# Designing a minibinder against the ATP synthase epsilon chain

The target is the ATP synthase epsilon chain from Enterobacteriaceae.

Target sequence: MAMTYHLDVVSAEQQMFSGLVEKIQVTGSEGELGIYPGHAPLLTAIKPGMIRIVKQHGHEEFIYLSGGILEVQPGNVTVSGRHRNSRPGSRRSASHGSET

Starting binder: DEFRERFLRMSPAERARTILRTAQAFVGAPMSDDQKDQLVAFLADIDPDEAYVYLRRIQERAARQAGMTPEEIRAYVEANQ

A model of the two together, with the target as the first chain:
């Protein structure tokens, strides 16, 4: 029987997932991260990409975020991300790629 | 509401650091200087209104965890910066 923890995936505008999961995989600032039950506390940025969510019994769900914050605490993981329903790059000024 | 207005007038870097300090106060995670810089850079790229929603949610989660109100969380973080 696989252990689980509670995951919330949210943006400023909506809750995109809430429930018990066996693990997630995200792209962290230093590479791909797998978060399992009992993972040490972690606070990090995540890069644009898919969050792979493995729910109870191995069912998978994928959520795209254009970046975000991963917060790992005992029994509770929160991903606070930017979710744009628009196609990337259709409005470059909207993406505001002036960062250097 | 007075805090919200002040937060929205902060520079992007100041808003990012405020969010990071609040999150670190309640997530006991060690972070290197490089990790902190990367997170601040990401947070500074967020629109001010969006950044406020992230801050508010962190305060709300911290409040539930600590048995405090979100206002008390904010005051605690400000007193300990």

All structures and binding effects described here are computed, and none has been measured.

## The charged contacts of helix 4

The first design puts leucine in place of binder Arg61, which forms a salt bridge with target Glu71 and rests against target Thr78. The swap is predicted to be strongly deleterious, so the starting binder remains the reference, the best design so far and the basis for the next. No reliable binding pose emerges, probably because leucine has neither the charge nor the reach to pair with the glutamate.

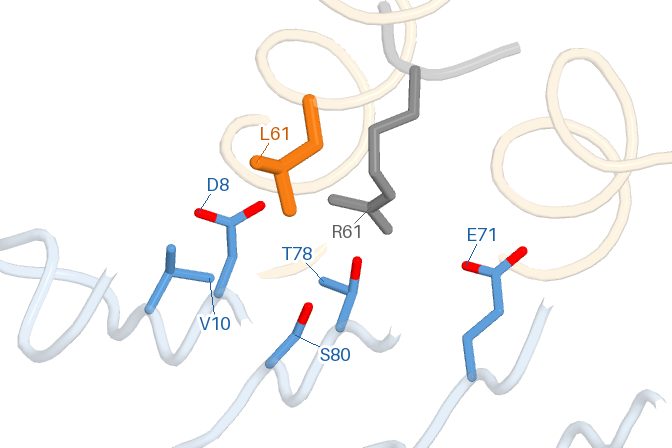
Leucine (orange) in place of Arg61 (gray), with target residues including Glu71 and Thr78 in blue. Only one of the repeated predictions is pictured each time, with dashes for its possible hydrogen bonds; the text counts only contacts that most of the models share.

Next comes methionine in place of Glu50, which touches target Ala12 and forms a salt bridge with target Arg82. The calculation strongly disfavors it and cannot place the binder with confidence. Methionine is similar in length but uncharged, which suggests that the charge pairing matters here.

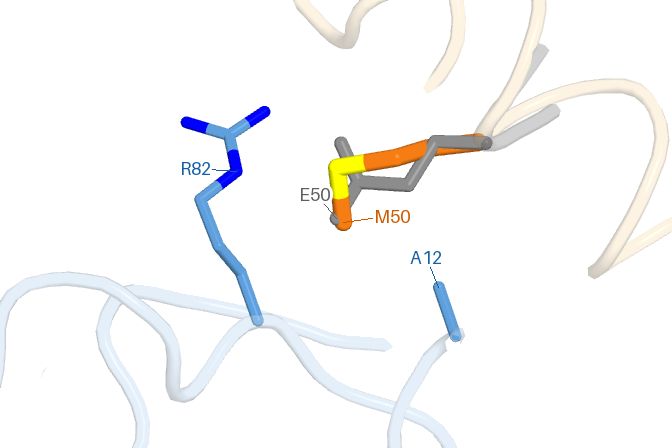
Methionine in place of Glu50, beside target Ala12 and Arg82.

Glycine in place of Val53, which contacts target Ala12, is combined with asparagine in place of Arg61, the partner of target Glu71. The pair is predicted to be deleterious. Asn61 hydrogen-bonds to target Glu71 and Thr78, while Gly53 makes no lasting contact. Neutral hydrogen bonds may be a poor substitute for the salt bridge, and glycine may also loosen the helix.

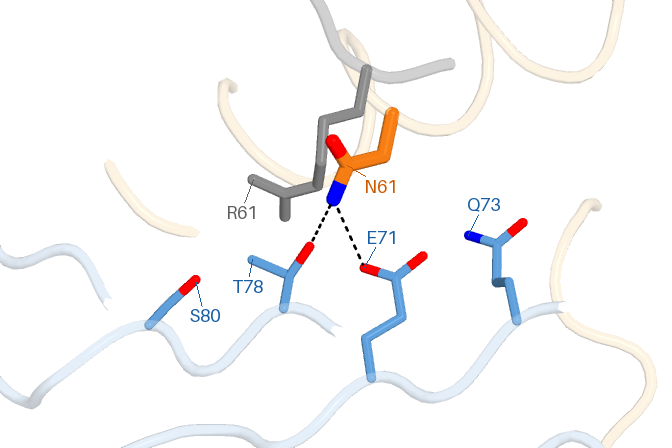
Asparagine in place of Arg61, near target Glu71, Gln73 and Thr78.

## The loop after helix 2 and the target's strands

Another design has leucine in place of Gly28, a loop residue that only grazes target Pro41. This single swap is strongly disfavored. Leu28 finds no steady partner, and contacts fade elsewhere, including the hydrogen bond from binder Tyr54 to target Gly81. Perhaps the loop needs a backbone shape that glycine adopts more easily than other residues.

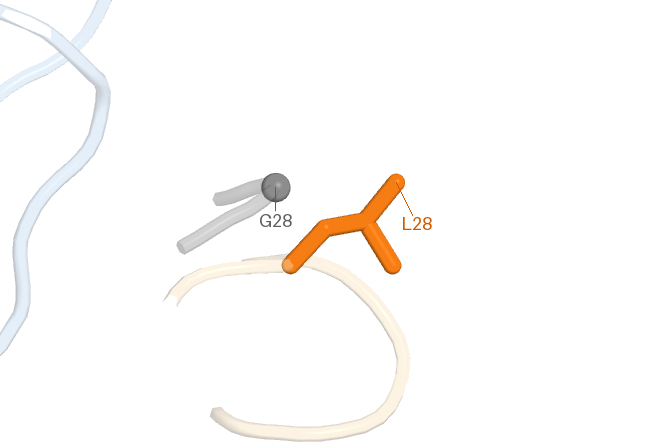
Leucine in place of Gly28, with no target residue near enough to be drawn.

In helix 3, serine goes in place of Leu43, which lies against target Ile69. The predicted effect is strongly deleterious, and the model gives no dependable complex. A small polar side chain probably cannot cover the isoleucine as leucine does.

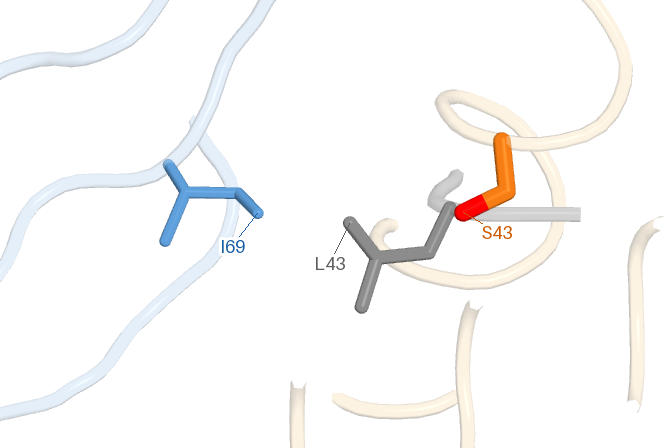
Serine in place of binder Leu43, next to target Ile69.

Asparagine in place of the salt-bridging Arg61 returns, now with valine in place of Ile58, which lightly brushes target Glu71. The calculation disfavors the combination. Val58 stays marginal, Asn61 again hydrogen-bonds to target Glu71 and Thr78, and binder Arg57 loses its hold on target Ser11 and Ala12. Both asparagine designs are consistent with a need for arginine's charge or length, though neither isolates that swap.

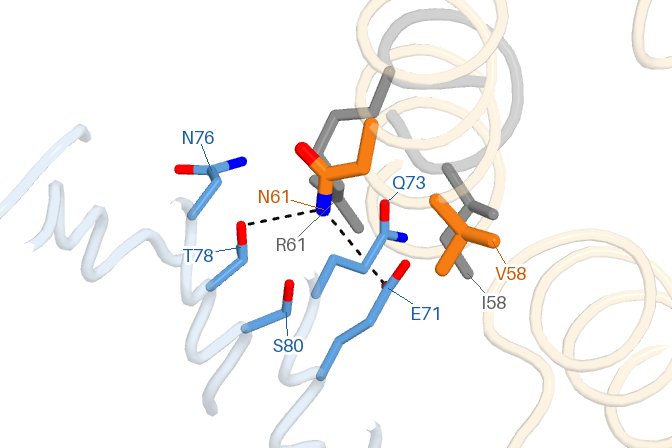
Asparagine in place of Arg61 and valine in place of Ile58, near target Glu71 and Thr78.

Arginine in place of Val53, the neighbor of target Ala12, comes with isoleucine in place of Tyr54. The tyrosine covers target Ile69 and Ser80 and hydrogen-bonds to the backbone of target Gly81 and Arg82. This design is strongly disfavored, and its pose is uncertain. Losing the ring may leave a gap, and the new positive charge may sit poorly near target Arg82.

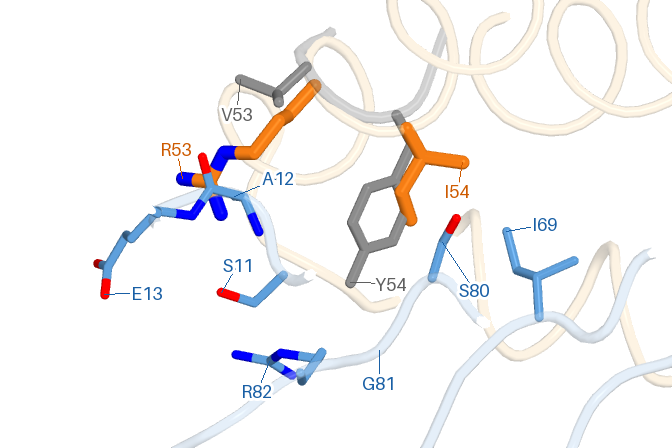
Isoleucine in place of Tyr54 and arginine in place of Val53, overlaid on the reference pose near target Ala12, Ile69 and Arg82.

Serine in place of Gly28, at the fringe of target Pro41, is paired with lysine in place of Gln38, which hydrogen-bonds to target Ser29. Together they are predicted to be strongly deleterious. Lys38 gains a salt bridge with target Glu30, but binder Leu39 leaves target Ile69, and hydrogen bonds to the backbone of target Ser11 and Gly81 disappear. Ser28 adds no contact, and removing the glycine may again be costly, although the lysine could share the blame.

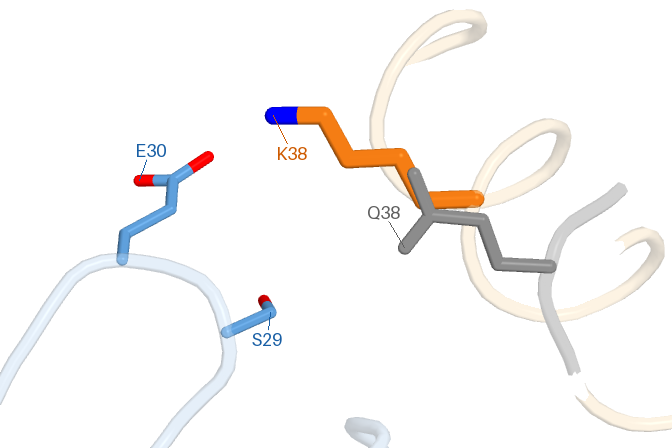
Lysine in place of Gln38, beside target Ser29 and Glu30.

## Around target Arg82 and along helix 3

The next swap is leucine in place of Ile46, a residue in the loop before helix 4 that scarcely reaches target Arg82. It is predicted to be beneficial, and this design becomes the reference. Leu46 now nestles against that arginine, and binder Tyr54 picks up target Ala12, although Gln38 loses its hydrogen bond to target Ser29. Leucine branches farther from the backbone than isoleucine, which likely helps it meet the arginine's long side chain.

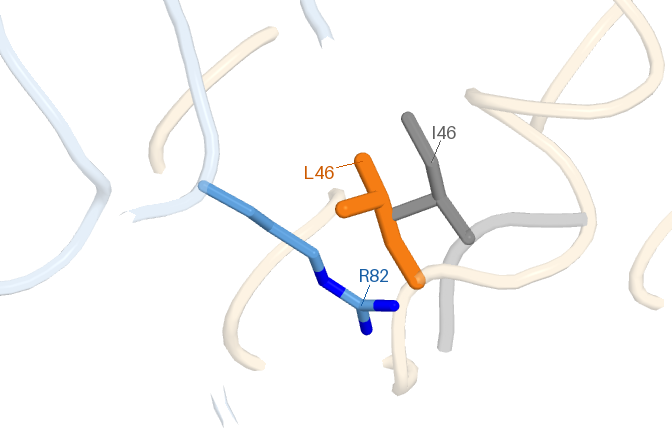
Leucine in place of Ile46, next to target Arg82.

Three swaps follow together: leucine in place of Ala29, which touches target Pro41 and Leu42, methionine in place of Leu46, and leucine in place of Glu50. The latter two positions both engage target Arg82. The calculation strongly disfavors the set and finds no convincing pose. Loss of the Glu50 salt bridge is a plausible cause, given the earlier result with methionine there, but either loop swap could contribute.

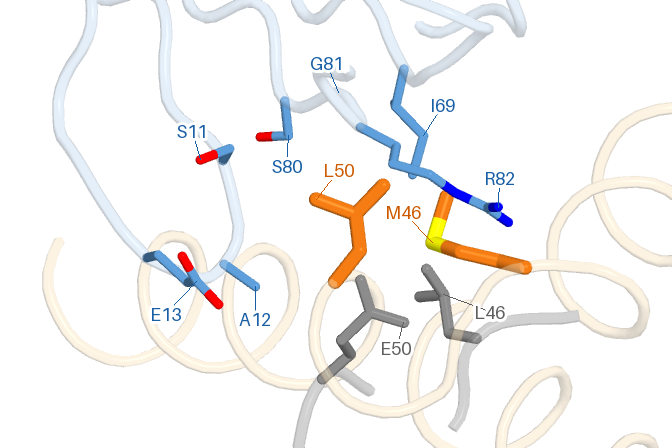
Leucine in place of Glu50 and methionine in place of Leu46, near target Ala12, Glu13 and Arg82.

Glutamate in place of Asp49, which has no regular target contact, accompanies phenylalanine in place of Tyr54, which touches target Ala12, Ile69 and Ser80 and hydrogen-bonds to target Gly81. The calculation favors this design, and both swaps enter the reference. Phe54 keeps the ring contacts and rests against the glycine without the hydrogen bond, while Glu49 stays off the target. The ring seems to matter more than the hydroxyl. Glutamate, a better helix former than aspartate, might help indirectly.

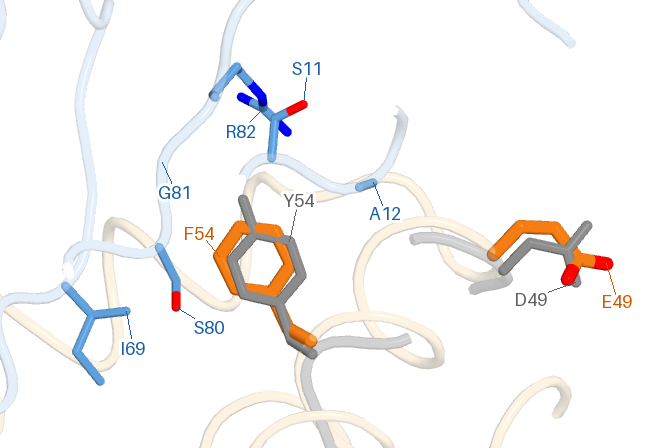
Phenylalanine in place of Tyr54 and glutamate in place of Asp49, with target Ala12, Ile69, Ser80 and Gly81.

Proline then goes in place of Gln38, by now only skimming target Ser29 and Ala45, and serine in place of Asp47, a loop residue with no stable target partner. The pair is predicted to be beneficial and is carried forward. Pro38 sits against target Ser29, and binder Val27 gains target Pro41. Proline often disrupts helices, but here its compact ring may fit the surface. The contacts reveal no role for Ser47.

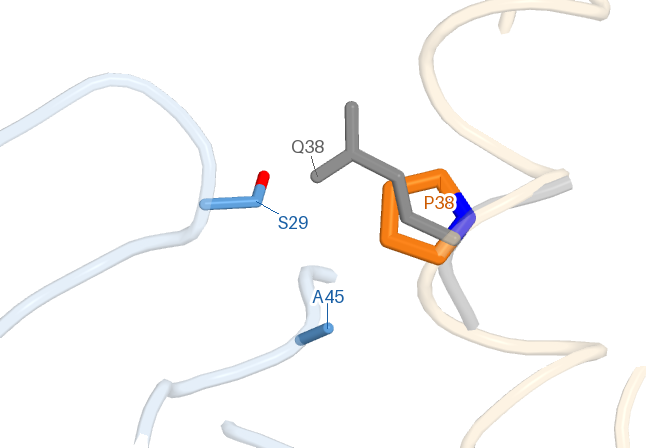
Proline in place of Gln38, near target Ser29 and Ala45.

The following design has methionine in place of Leu46, alanine in place of Phe54 and methionine in place of Gln65. The leucine contacts target Arg82, the ring spans target Ala12, Ile69, Ser80 and Gly81, and the glutamine just reaches target Gln73. The result is predicted to be strongly deleterious, with no trustworthy pose. Removing the large ring is the likeliest cause, though it is not tested alone.

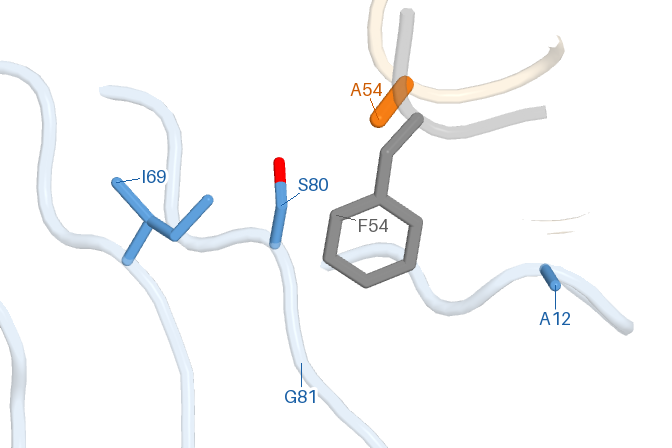
Alanine in place of Phe54, with target Ala12, Ile69, Ser80 and Gly81.

Glutamine in place of that same Phe54 is tried with isoleucine in place of Val53, which touches target Ala12, and glutamate in place of Asp45, now in a salt bridge with target Arg82. The calculation strongly disfavors them. Ile53 keeps its contact, but Gln54 only grazes target Ser80 and Gly81, and Glu45 loses the bridge. A flexible amide probably replaces the ring poorly, and keeping a charge evidently does not guarantee keeping its pairing.

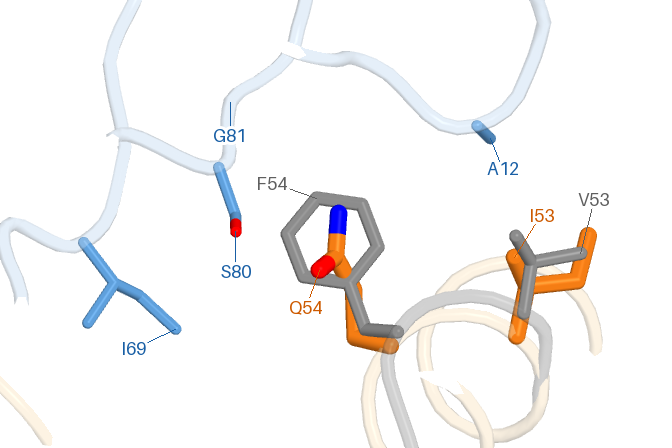
Glutamine in place of Phe54 and isoleucine in place of Val53, near target Ala12, Ile69 and Ser80.

## The target's Pro41 to Ala45 stretch and its neighbors

Valine in place of Ala29 and leucine in place of Met31 alter loop residues touching target Leu42 and Leu43, respectively. With them comes arginine in place of Asp34, which has no steady target contact. The calculation favors the trio, making it the new reference. Val29 meets target Pro41, Leu31 retains target Leu43, and Arg34 forms a salt bridge with target Glu30. Binder Pro38 adds target Ala45, while Leu39 and Phe54 give up target Leu43 and Ile69, respectively. Better charge matching, a snugger loop, or both may explain the gain.

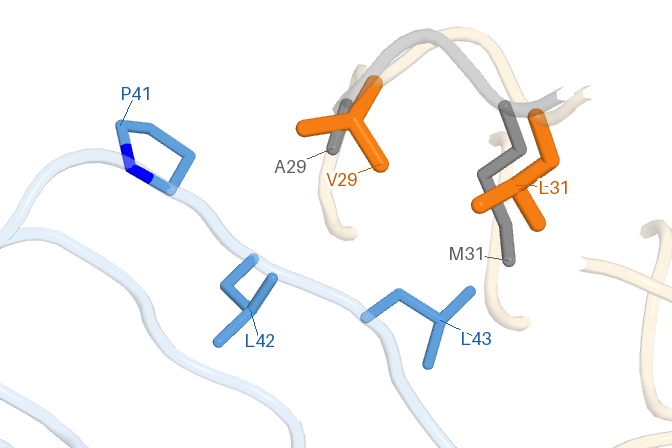
Valine in place of Ala29 and leucine in place of Met31, beside target Pro41, Leu42 and Leu43.

Alanine in place of Leu39 is joined by asparagine in place of Arg57. The leucine lies on target Thr44, Ala45 and Ile69, and the arginine runs across target Val10 and Ala12, hydrogen-bonding to the backbone of target Ser11. This design is predicted to be deleterious. Both new residues make only glancing contact, presumably because they are too short.

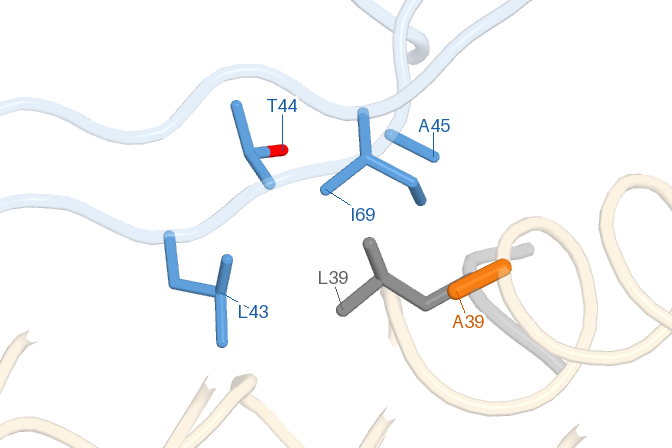
Alanine in place of Leu39, near target Thr44, Ala45 and Ile69.

Alanine in place of Leu31, which touches target Leu43, is tested with tyrosine in place of Phe54, which covers target Ala12, Ser80 and Gly81. The pair is disfavored by the calculation. Ala31 still reaches the leucine, Tyr54 regains its hydrogen bond to the glycine, and binder Gln35 adds one to target Thr44, although Pro38 loses target Ala45. These contacts do not readily explain the outcome. Alanine may bury less surface, or the hydroxyl may be costly to remove from water.

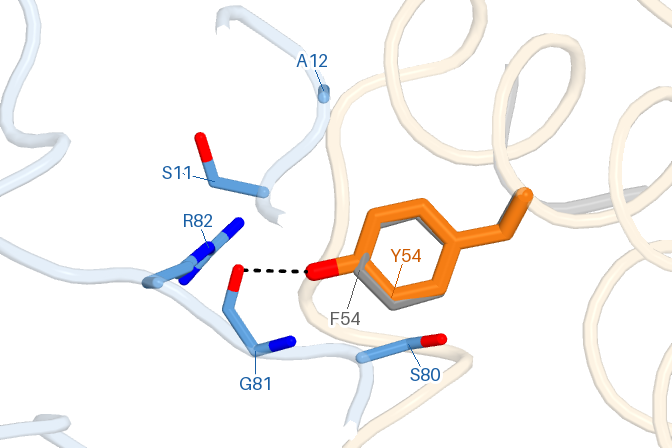
Tyrosine in place of Phe54, near target Ala12, Ser80 and Gly81.

Isoleucine goes in place of Val27, which touches target Pro41, Leu42, Leu43 and Glu71, alongside asparagine in place of Leu46 and leucine in place of Glu50, both partners of target Arg82. The combination is predicted to be strongly deleterious. Ile27 contacts only target Leu43 and Gln73, and binder Phe26 loses its hold on that glutamine. Asn46 hydrogen-bonds to the arginine and Leu50 leans on it, but the Glu50 salt bridge is gone. That loss probably matters, and the bulkier isoleucine may also shift helix 2.

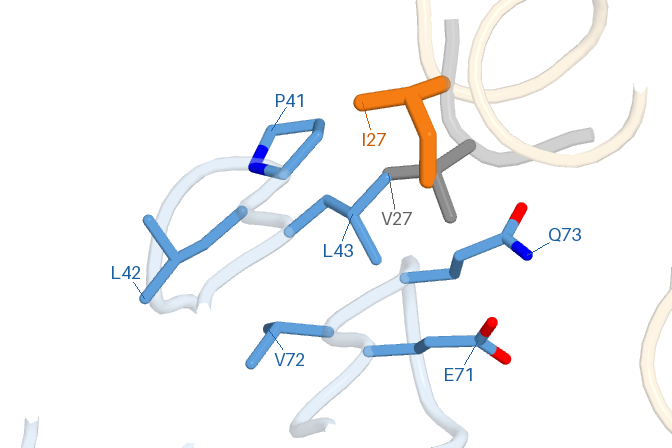
Isoleucine in place of Val27, near target Pro41, Leu43, Glu71 and Gln73.

## What the target's surface asks of a binder

The best design overall is the one that introduces Val29, Leu31 and Arg34, on top of Pro38, Leu46, Ser47, Glu49 and Phe54. The calculation strongly favors it over the starting binder and models its interface with confidence.

Final binder: DEFRERFLRMSPAERARTILRTAQAFVGVPLSDRQKDPLVAFLADLSPEEAYVFLRRIQERAARQAGMTPEEIRAYVEANQ

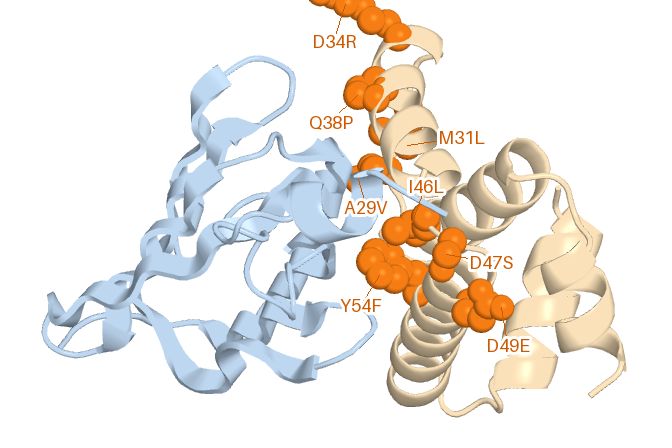
The whole final complex, with the target pale blue, the binder pale orange and the changed side chains as orange spheres.

The predictions favor matched charges around a nonpolar center. Binder Glu50 and Asp45 pair with target Arg82, Arg61 with target Glu71, and Arg34 with target Glu30. The evidence is clearest for Glu50 and Arg61, each replaced alone. Binder Arg57 appears to supply useful reach to the backbone of target Ser11.

Between these charges, the predictions favor an aromatic ring at binder position 54, phenylalanine in the best design, and leucines at binder positions 39, 43 and 46, near target Ile69 and Arg82. Leu46 is the only gain traced to a single swap. Binder Val27, Val29 and Leu31 cover target Pro41 to Leu43 with aliphatic side chains, and the compact Pro38 meets target Ser29 and Ala45.

The calculation argues against neutralizing binder Glu50 or Arg61, replacing Gly28, removing the ring at position 54, or trading the interface leucines for small or polar residues. An added hydrogen bond or salt bridge is not enough by itself, since several disfavored designs gain one while losing contacts elsewhere.